The target is the UPF0435 protein GWCH70_0415 from Bacillales: MDLSKKSAENVAYMVEKIKEKLKVLNFDAIKPSHFSEEWYDELKDIYEMVMRKNTFSPSEMQAIAEELGNLRKK

The starting binder is a nanobody: QVQLVESGGGLVQAEGSLRLSCLVSGDYSTNNFLGWYRQAPGKQREFVARINALGDQKYADSVRGRFTISKDNSKKTLYLQMGSLQPEDTAVYYCRLIYGGIYWGQGTQVTVSS

Modelled complex:
Amino acid sequence: MDLSKKSAENVAYMVEKIKEKLKVLNFDAIKPSHFSEEWYDELKDIYEMVMRKNTFSPSEMQAIAEELGNLRKK
Amino acid sequence: QVQLVESGGGLVQAEGSLRLSCLVSGDYSTNNFLGWYRQAPGKQREFVARINALGDQKYADSVRGRFTISKDNSKKTLYLQMGSLQPEDTAVYYCRLIYGGIYWGQGTQVTVSS
Repeated sequence: MDLSKKSAENVAYMVEKIKEKLKVLNFDAIKPSHFSEEWYDELKDIYEMVMRKNTFSPSEMQAIAEELGNLRKK
Repeated sequence: QVQLVESGGGLVQAEGSLRLSCLVSGDYSTNNFLGWYRQAPGKQREFVARINALGDQKYADSVRGRFTISKDNSKKTLYLQMGSLQPEDTAVYYCRLIYGGIYWGQGTQVTVSS
């Protein structure tokens, strides 16, 4: 997957992979349709960080959820 | 409301160093994206560095290895340590925050003389 290309398909892919990695944390309310390409690079930063880490503390989970919330469409 | 105030700019000789600060006033969450951008005369504003809530850092290729972004949540302050400065680093430097919206500071001038 070439995430260097900004696209709606890559946005959806990244959101779904984040949800898969963190599924034990009940992130089901987050949907790919909530995100646009506007903040693509910022979403990619979250994606890369999430995929790189093996475990997450409760405070890290809250931070990830809040950062994703900052990137949603309004 | 959120306001961003940059400081620490100035005139410096090539190969010198500067540290920029960006004070965030008003609502501040530790769970935000903070970054530095710059704009040279006659050019578009360009990305310099950003840092997320977990401390993950990203840099433009042109500054990687020379600049370091950091933040101090207790002081609500974003920093940019700039080393090995070159004349092409001359620009107005802007602090940016993403927190329920996008916020920019007024900018601080950095001038690097040869």

The site is largely helical. It combines the target's acidic E42, D45, E60, E66 and E67 with its nonpolar I46, M49, A63, I64 and L71, alongside R52, N70 and the loop residues W39 and K74. Numbering is sequential along each chain, not by an antibody scheme, and all mutations are in the binder. Every structure and effect on binding here comes from computational prediction, not laboratory measurement.

Problem 1. True or false: N32S is predicted to make the nanobody a weaker binder.

Solution. False, it becomes a stronger predicted binder, and S32 is carried forward. In CDR1, N32 only grazes target E67 and N70, whereas serine hydrogen-bonds to N70. The binder's Y99 and G100 also gain contacts with N70, suggesting that the smaller side chain lets both loops settle around it.

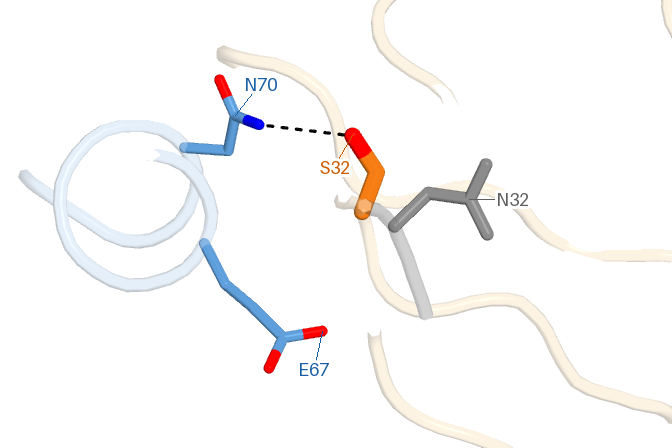
N32S beside target E67 and N70, with the old side chain gray, the new one orange and target residues blue. In every panel, a dashed line is a polar contact in that particular model; the text counts only contacts that most of the models share.

Problem 2. True or false: compared with the best design so far, F33D+R50K+A53I+L54V changes predicted binding very little.

Solution. False; predicted binding deteriorates sharply, and the variant cannot be placed reliably. Beforehand, binder F33 lies against target E42, D45, I46, E67 and L71. Aspartate there may be repelled by the acids, but this round cannot single out one mutation.

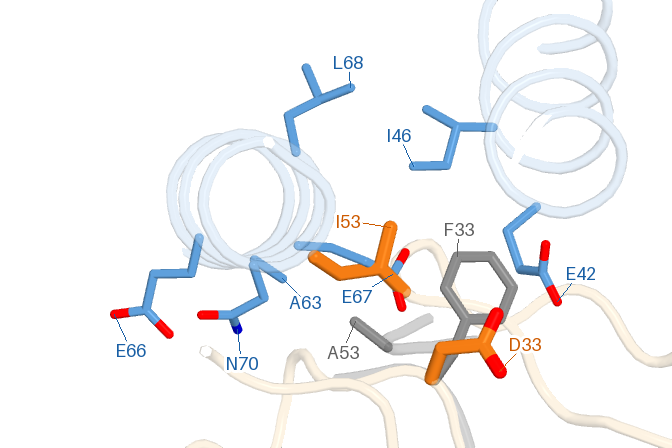
F33D and A53I laid onto the earlier design's pose, near target E42, I46, A63 and E67.

Problem 3. Would K58T strengthen the modelled grip on the target?

Solution. No, it weakens the modelled grip. K58 in CDR2 forms salt bridges with target D45 and E48, while threonine offers only a hydrogen bond to D45. A long, positive side chain probably suits this acidic edge better.

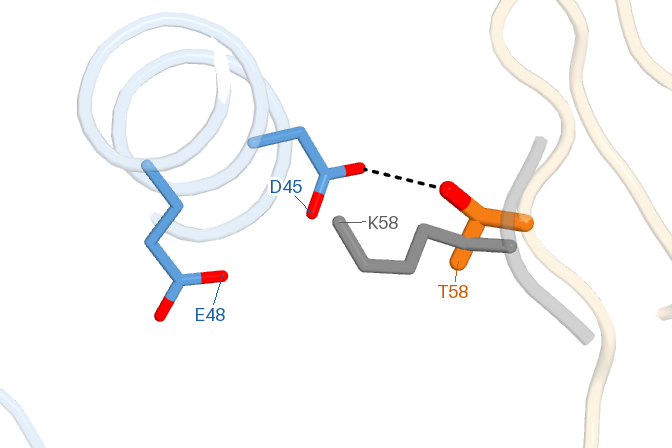
K58T with target D45 and E48.

Problem 4. Is N52L a predicted upgrade?

Solution. No, more of a sidegrade, and it is not kept in this round. In CDR2, N52 touches target E67, and leucine also reaches D45, I46 and M49. Losses elsewhere, including the salt bridge from binder K58 to target D45, may cancel the extra packing.

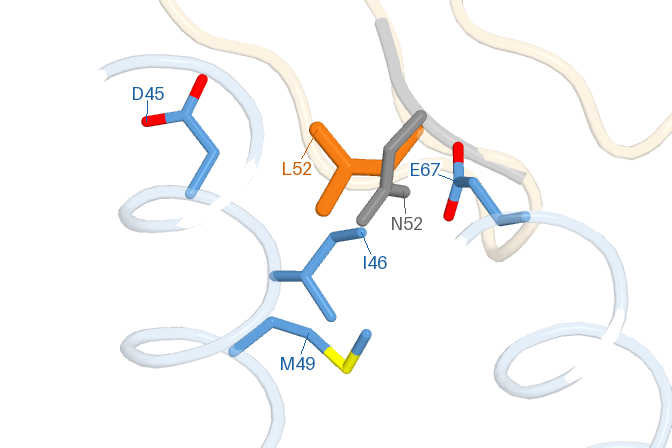
N52L among target D45, I46, M49 and E67.

Problem 5. Does the Y99G+G100P variant gain or lose predicted affinity?

Solution. Neither; predicted affinity is about unchanged, and the pair is set aside. In CDR3, position 99 trades contact with target N70 for a backbone hydrogen bond to K74. Proline, which lacks an amide hydrogen, loses the backbone bond from G100 to target N70. New packing by binder L54 and I98 may compensate.

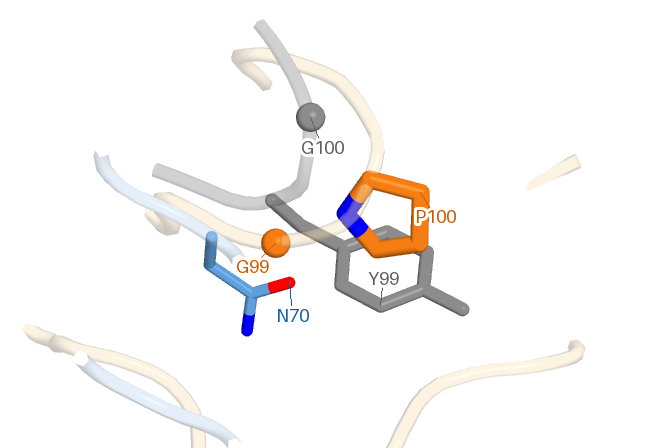
Y99G and G100P beside target N70.

Problem 6. In what direction, if any, would N31R+S32R+F33R+Y99W move computed binding?

Solution. Steeply downward, with no dependable model of the complex. The original binder residues 31, 32 and 99 all engage target N70, and F33 covers target I46 and L71. Consecutive arginines may be too bulky here despite the acidic surroundings.

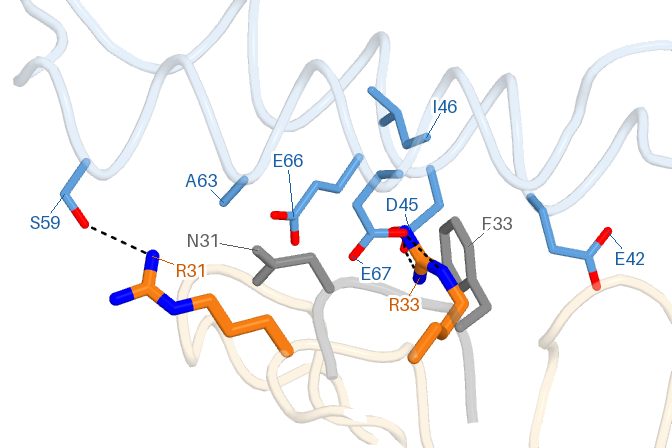
F33R and N31R near target E42, D45, E66 and E67.

Problem 7. True or false: R50K+L54V makes the nanobody a weaker predicted binder.

Solution. True, it is predicted to be weaker, and its placement is uncertain. In CDR2, R50 forms a salt bridge with target D45, and L54 rests against target M49, E60 and I64. Both replacements keep the general chemistry but are shorter, so reach may matter.

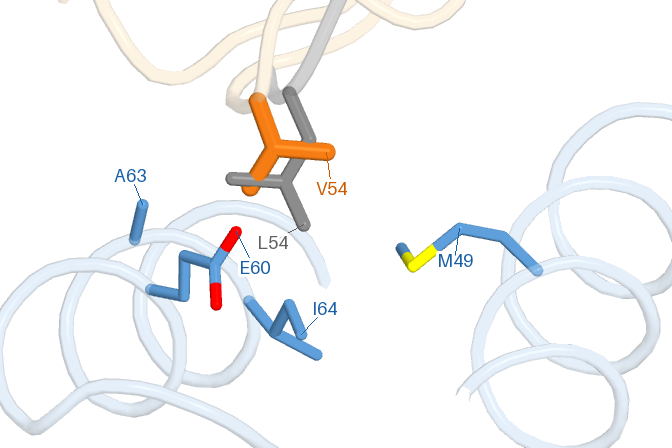
L54V with target M49, E60, A63 and I64.

Problem 8. True or false: compared with the best design so far, R96K changes predicted binding very little.

Solution. False; predicted binding deteriorates. Either residue at this CDR3 position forms a salt bridge with target E42, so that contact does not explain the result. The cost may be indirect, since binder F33 loses contact with target D45, I46 and E67.

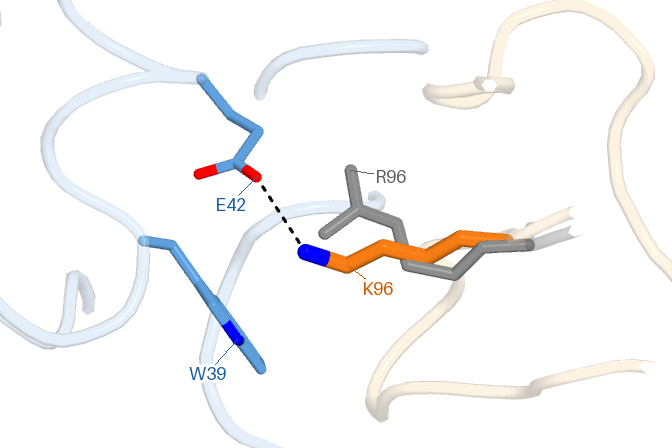
R96K beside target W39 and E42.

Problem 9. Would S29N+N52L+I98V+I102T strengthen the modelled grip?

Solution. Yes, it strengthens modelled binding, and all four mutations are carried forward. Binder N29 keeps the hydrogen bond to target E66, and V98 keeps the contacts with target W39, E42 and L71. Binder L52 adds contact with target D45 and M49, while T102 replaces packing against target W39 with a hydrogen bond. N52L alone was neutral, so the gain probably involves the other mutations or their combination.

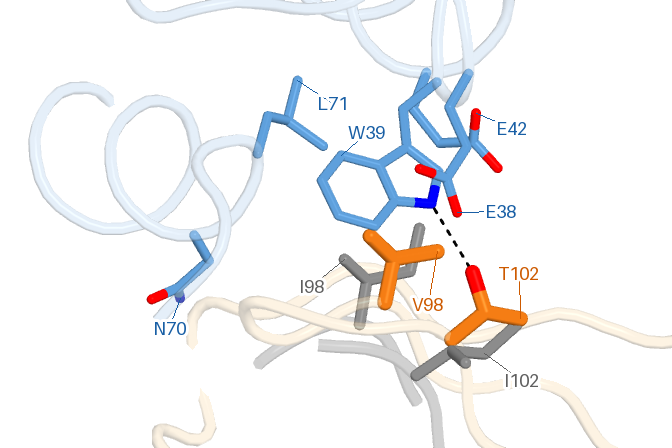
I98V and I102T near target W39, E42 and L71.

Problem 10. Is D56V a predicted upgrade?

Solution. No, a sidegrade, so D56 stays in CDR2. Valine still touches target M49 but gives up the salt bridge to target R52. Either that bridge contributes little, or new contacts, such as a hydrogen bond from binder Y99 to target K74, offset it.

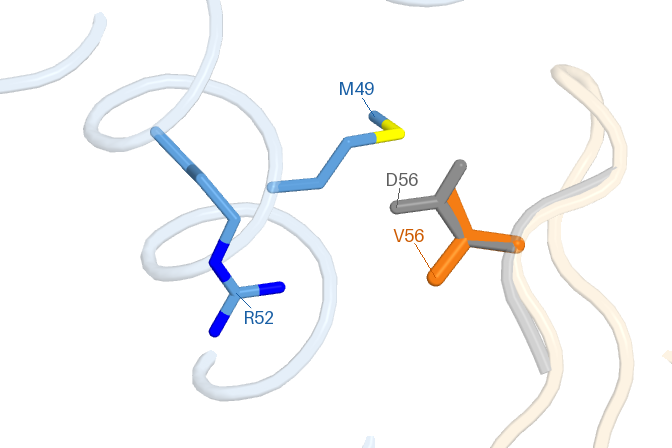
D56V with target M49 and R52.

Problem 11. Tell me whether L52V+L54P+G100E+T102S gains or loses predicted affinity.

Solution. It loses a great deal of predicted affinity, and no trustworthy arrangement emerges. The mutations replace both binder leucines covering target M49, along with residues hydrogen-bonded to target N70, K74 and W39. Lost nonpolar packing or a proline-distorted CDR2 could contribute.

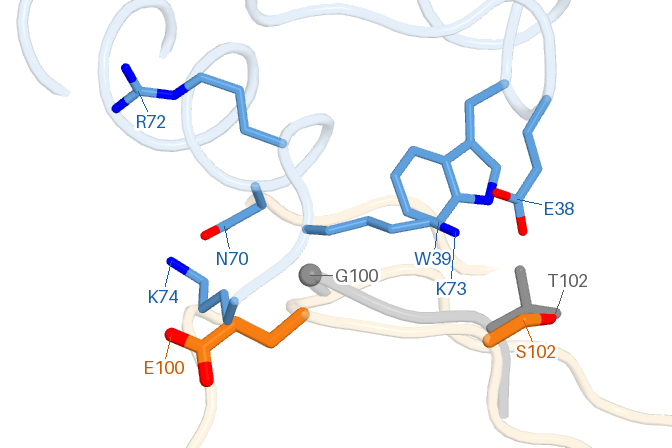
G100E and T102S laid onto the earlier design's pose, near target W39, N70 and K74.

Problem 12. In what direction, if any, would S32R move computed binding?

Solution. Downward. The serine's hydrogen bond to target N70 disappears, and arginine merely brushes E67 and N70. Together with round 1, this suggests that a small hydrogen-bonding group is worth more here than positive charge.

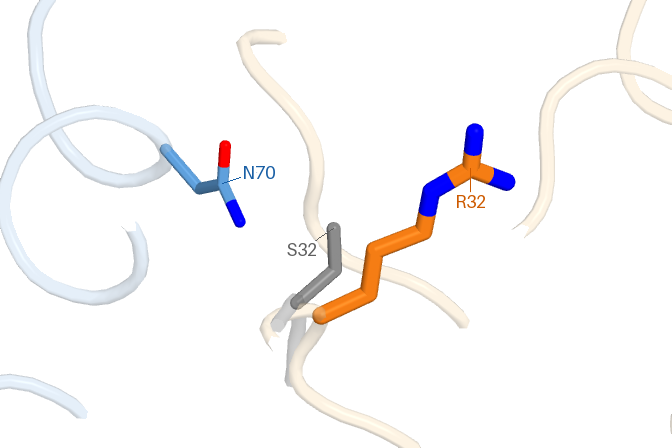
S32R beside target N70.

Problem 13. True or false: R50T+D56N weakens predicted binding.

Solution. True, predicted binding weakens. The salt bridges from binder R50 to target E42 and D45 vanish, as does the one from binder D56 to target R52, and the replacements hardly reach the surface. Because D56V was tolerated, losing R50 is the likelier cause, though it is not isolated.

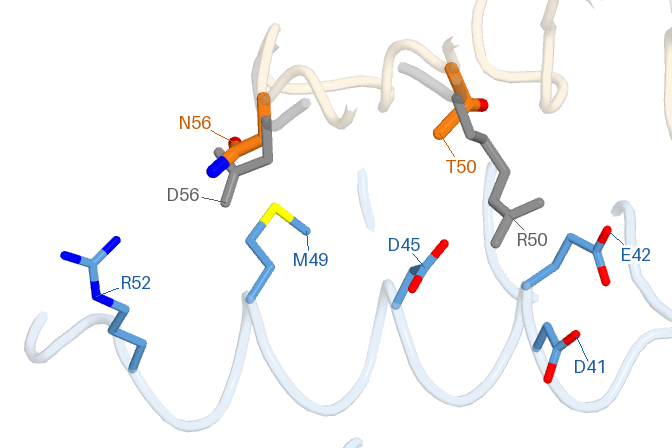
R50T and D56N with target E42, D45, M49 and R52.

Problem 14. True or false: compared with the best design so far, N29R+L54W changes predicted binding very little.

Solution. False; predicted binding deteriorates greatly. Arginine at binder position 29 loses the hydrogen bond to target E66. Tryptophan stays on target M49 but leaves E60 and I64 for I46 and E67. Its bulk may displace neighbors, as binder N31 and L52 also lose contacts, but either mutation could be responsible.

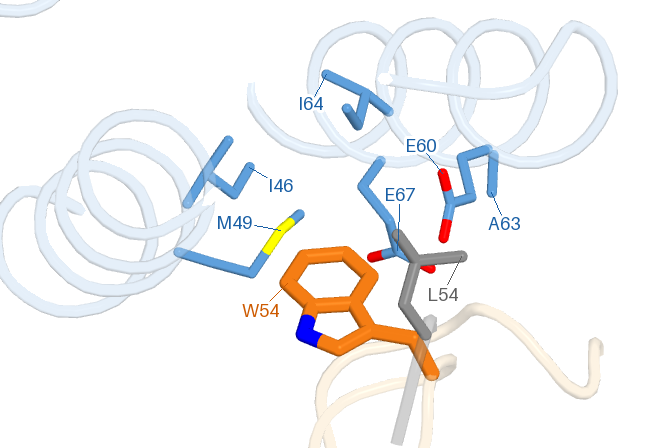
L54W among target I46, M49, E60, I64 and E67.

Problem 15. Would N31R+R96T strengthen the modelled grip?

Solution. No, modelled binding stays roughly where it was, and neither is kept. Binder R31 turns a hydrogen bond with target E66 into a salt bridge, while T96 abandons the bridge to target E42. A gain and a loss may be cancelling.

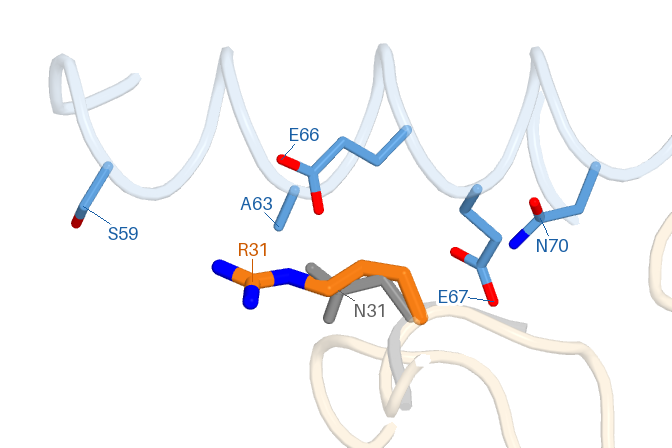
N31R near target A63, E66, E67 and N70.

Problem 16. Is S32Y+R50S+L54V+D56Y a predicted upgrade?

Solution. No, a large predicted downgrade. Binder Y32 loses the hydrogen bond to target N70, S50 has only a hydrogen bond to target D45 in place of salt bridges, and V54 no longer reaches target I64. Binder Y56 hydrogen-bonds to target R52 instead of pairing charges. Several losses probably add up.

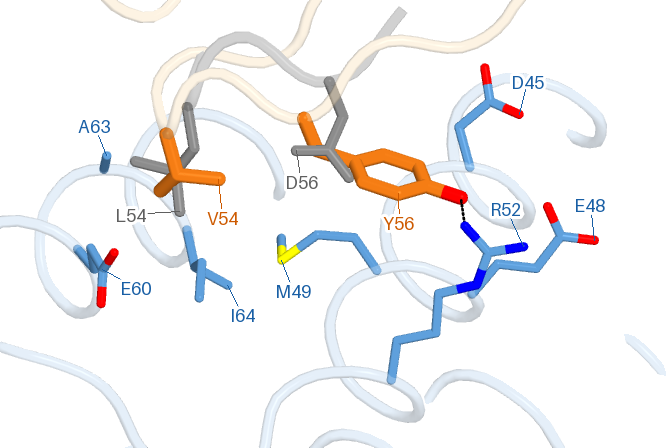
L54V and D56Y with target M49, R52, E60 and I64.

Problem 17. Does N31K+S32R+L52E+T102Y gain or lose predicted affinity?

Solution. It loses predicted affinity heavily, leaving the new contacts unresolved. S32R was already unfavorable alone. In addition, L52E puts an acid where leucine touched target D45, M49 and E67, which plausibly causes repulsion.

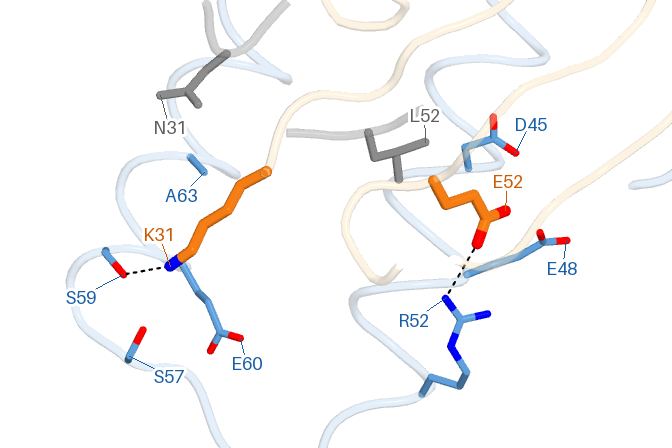
L52E and N31K near target D45, E48, R52, E60 and A63.

Problem 18. In what direction, if any, would G100D move computed binding?

Solution. Downward. Binder G100 bonds backbone to backbone with target N70 and K74, whereas aspartate only skims them. The hydrogen bond from binder T102 to target W39 also goes, suggesting that CDR3 shifts.

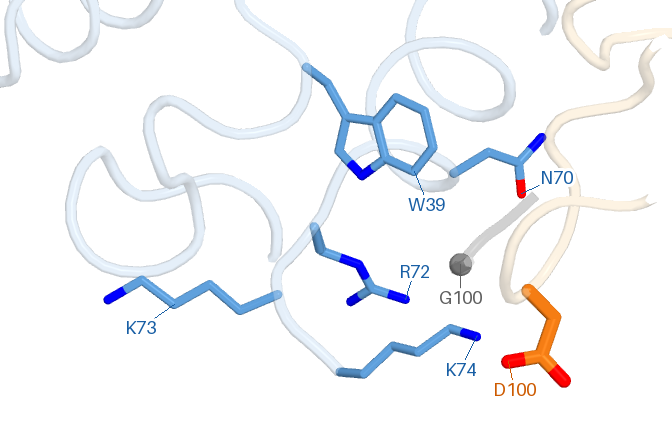
G100D near target W39, N70, R72 and K74.

Problem 19. True or false: A53V+G100R makes the nanobody a weaker predicted binder.

Solution. False, it becomes a much stronger predicted binder, and both mutations are kept. In CDR2, V53 retains alanine's backbone hydrogen bond to target E67 and adds packing against A63 and I64. Binder R100 keeps the backbone bond to target N70 and now lies against K74 instead of bonding to its backbone, despite the like charge of target R72 nearby. Better filling of the surface may explain the gain, though neither mutation is tested alone.

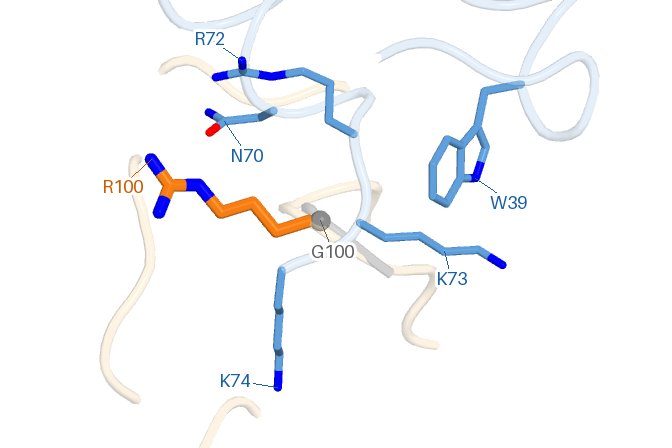
G100R near target W39, N70, R72 and K74.

The best design overall carries S29N+N32S+N52L+A53V+I98V+G100R+I102T and is predicted to bind far better than the start, with a confidently modelled interface: QVQLVESGGGLVQAEGSLRLSCLVSGDYNTNSFLGWYRQAPGKQREFVARILVLGDQKYADSVRGRFTISKDNSKKTLYLQMGSLQPEDTAVYYCRLVYRGTYWGQGTQVTVSS

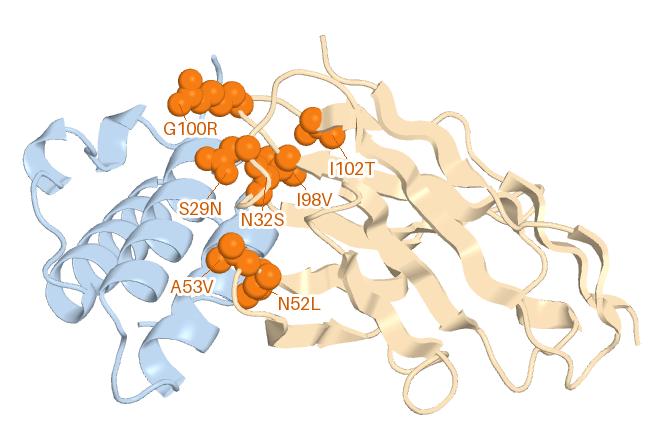
The final complex, with the target pale blue, the binder pale orange and side chains that differ from the start as orange spheres.

The predictions favor a binder that covers the target's nonpolar patch with medium-sized aliphatic side chains and meets its acids with long, positive ones. Binder L52, V53 and L54 together cover target I46, M49, A63 and I64, while V98 meets target W39 and L71. Binder R50 and K58 pair with target D45, and R96 with target E42. Arginine does better than lysine at 96, although threonine is tolerated alongside N31R. The charge at binder position 56 appears dispensable.

The predictions also favor compact hydrogen-bonding residues, most clearly binder S32 facing target N70, with N29 and N31 facing target E66 and T102 facing target W39. At binder position 100, glycine and arginine both preserve the backbone bond to target N70, while aspartate does poorly.

They argue against arginine at binder position 32 and threonine at 58. On the weaker evidence of combined mutations, they also disfavor charged residues at 33, an acid at 52, shortening R50, and making L54 either smaller or much larger.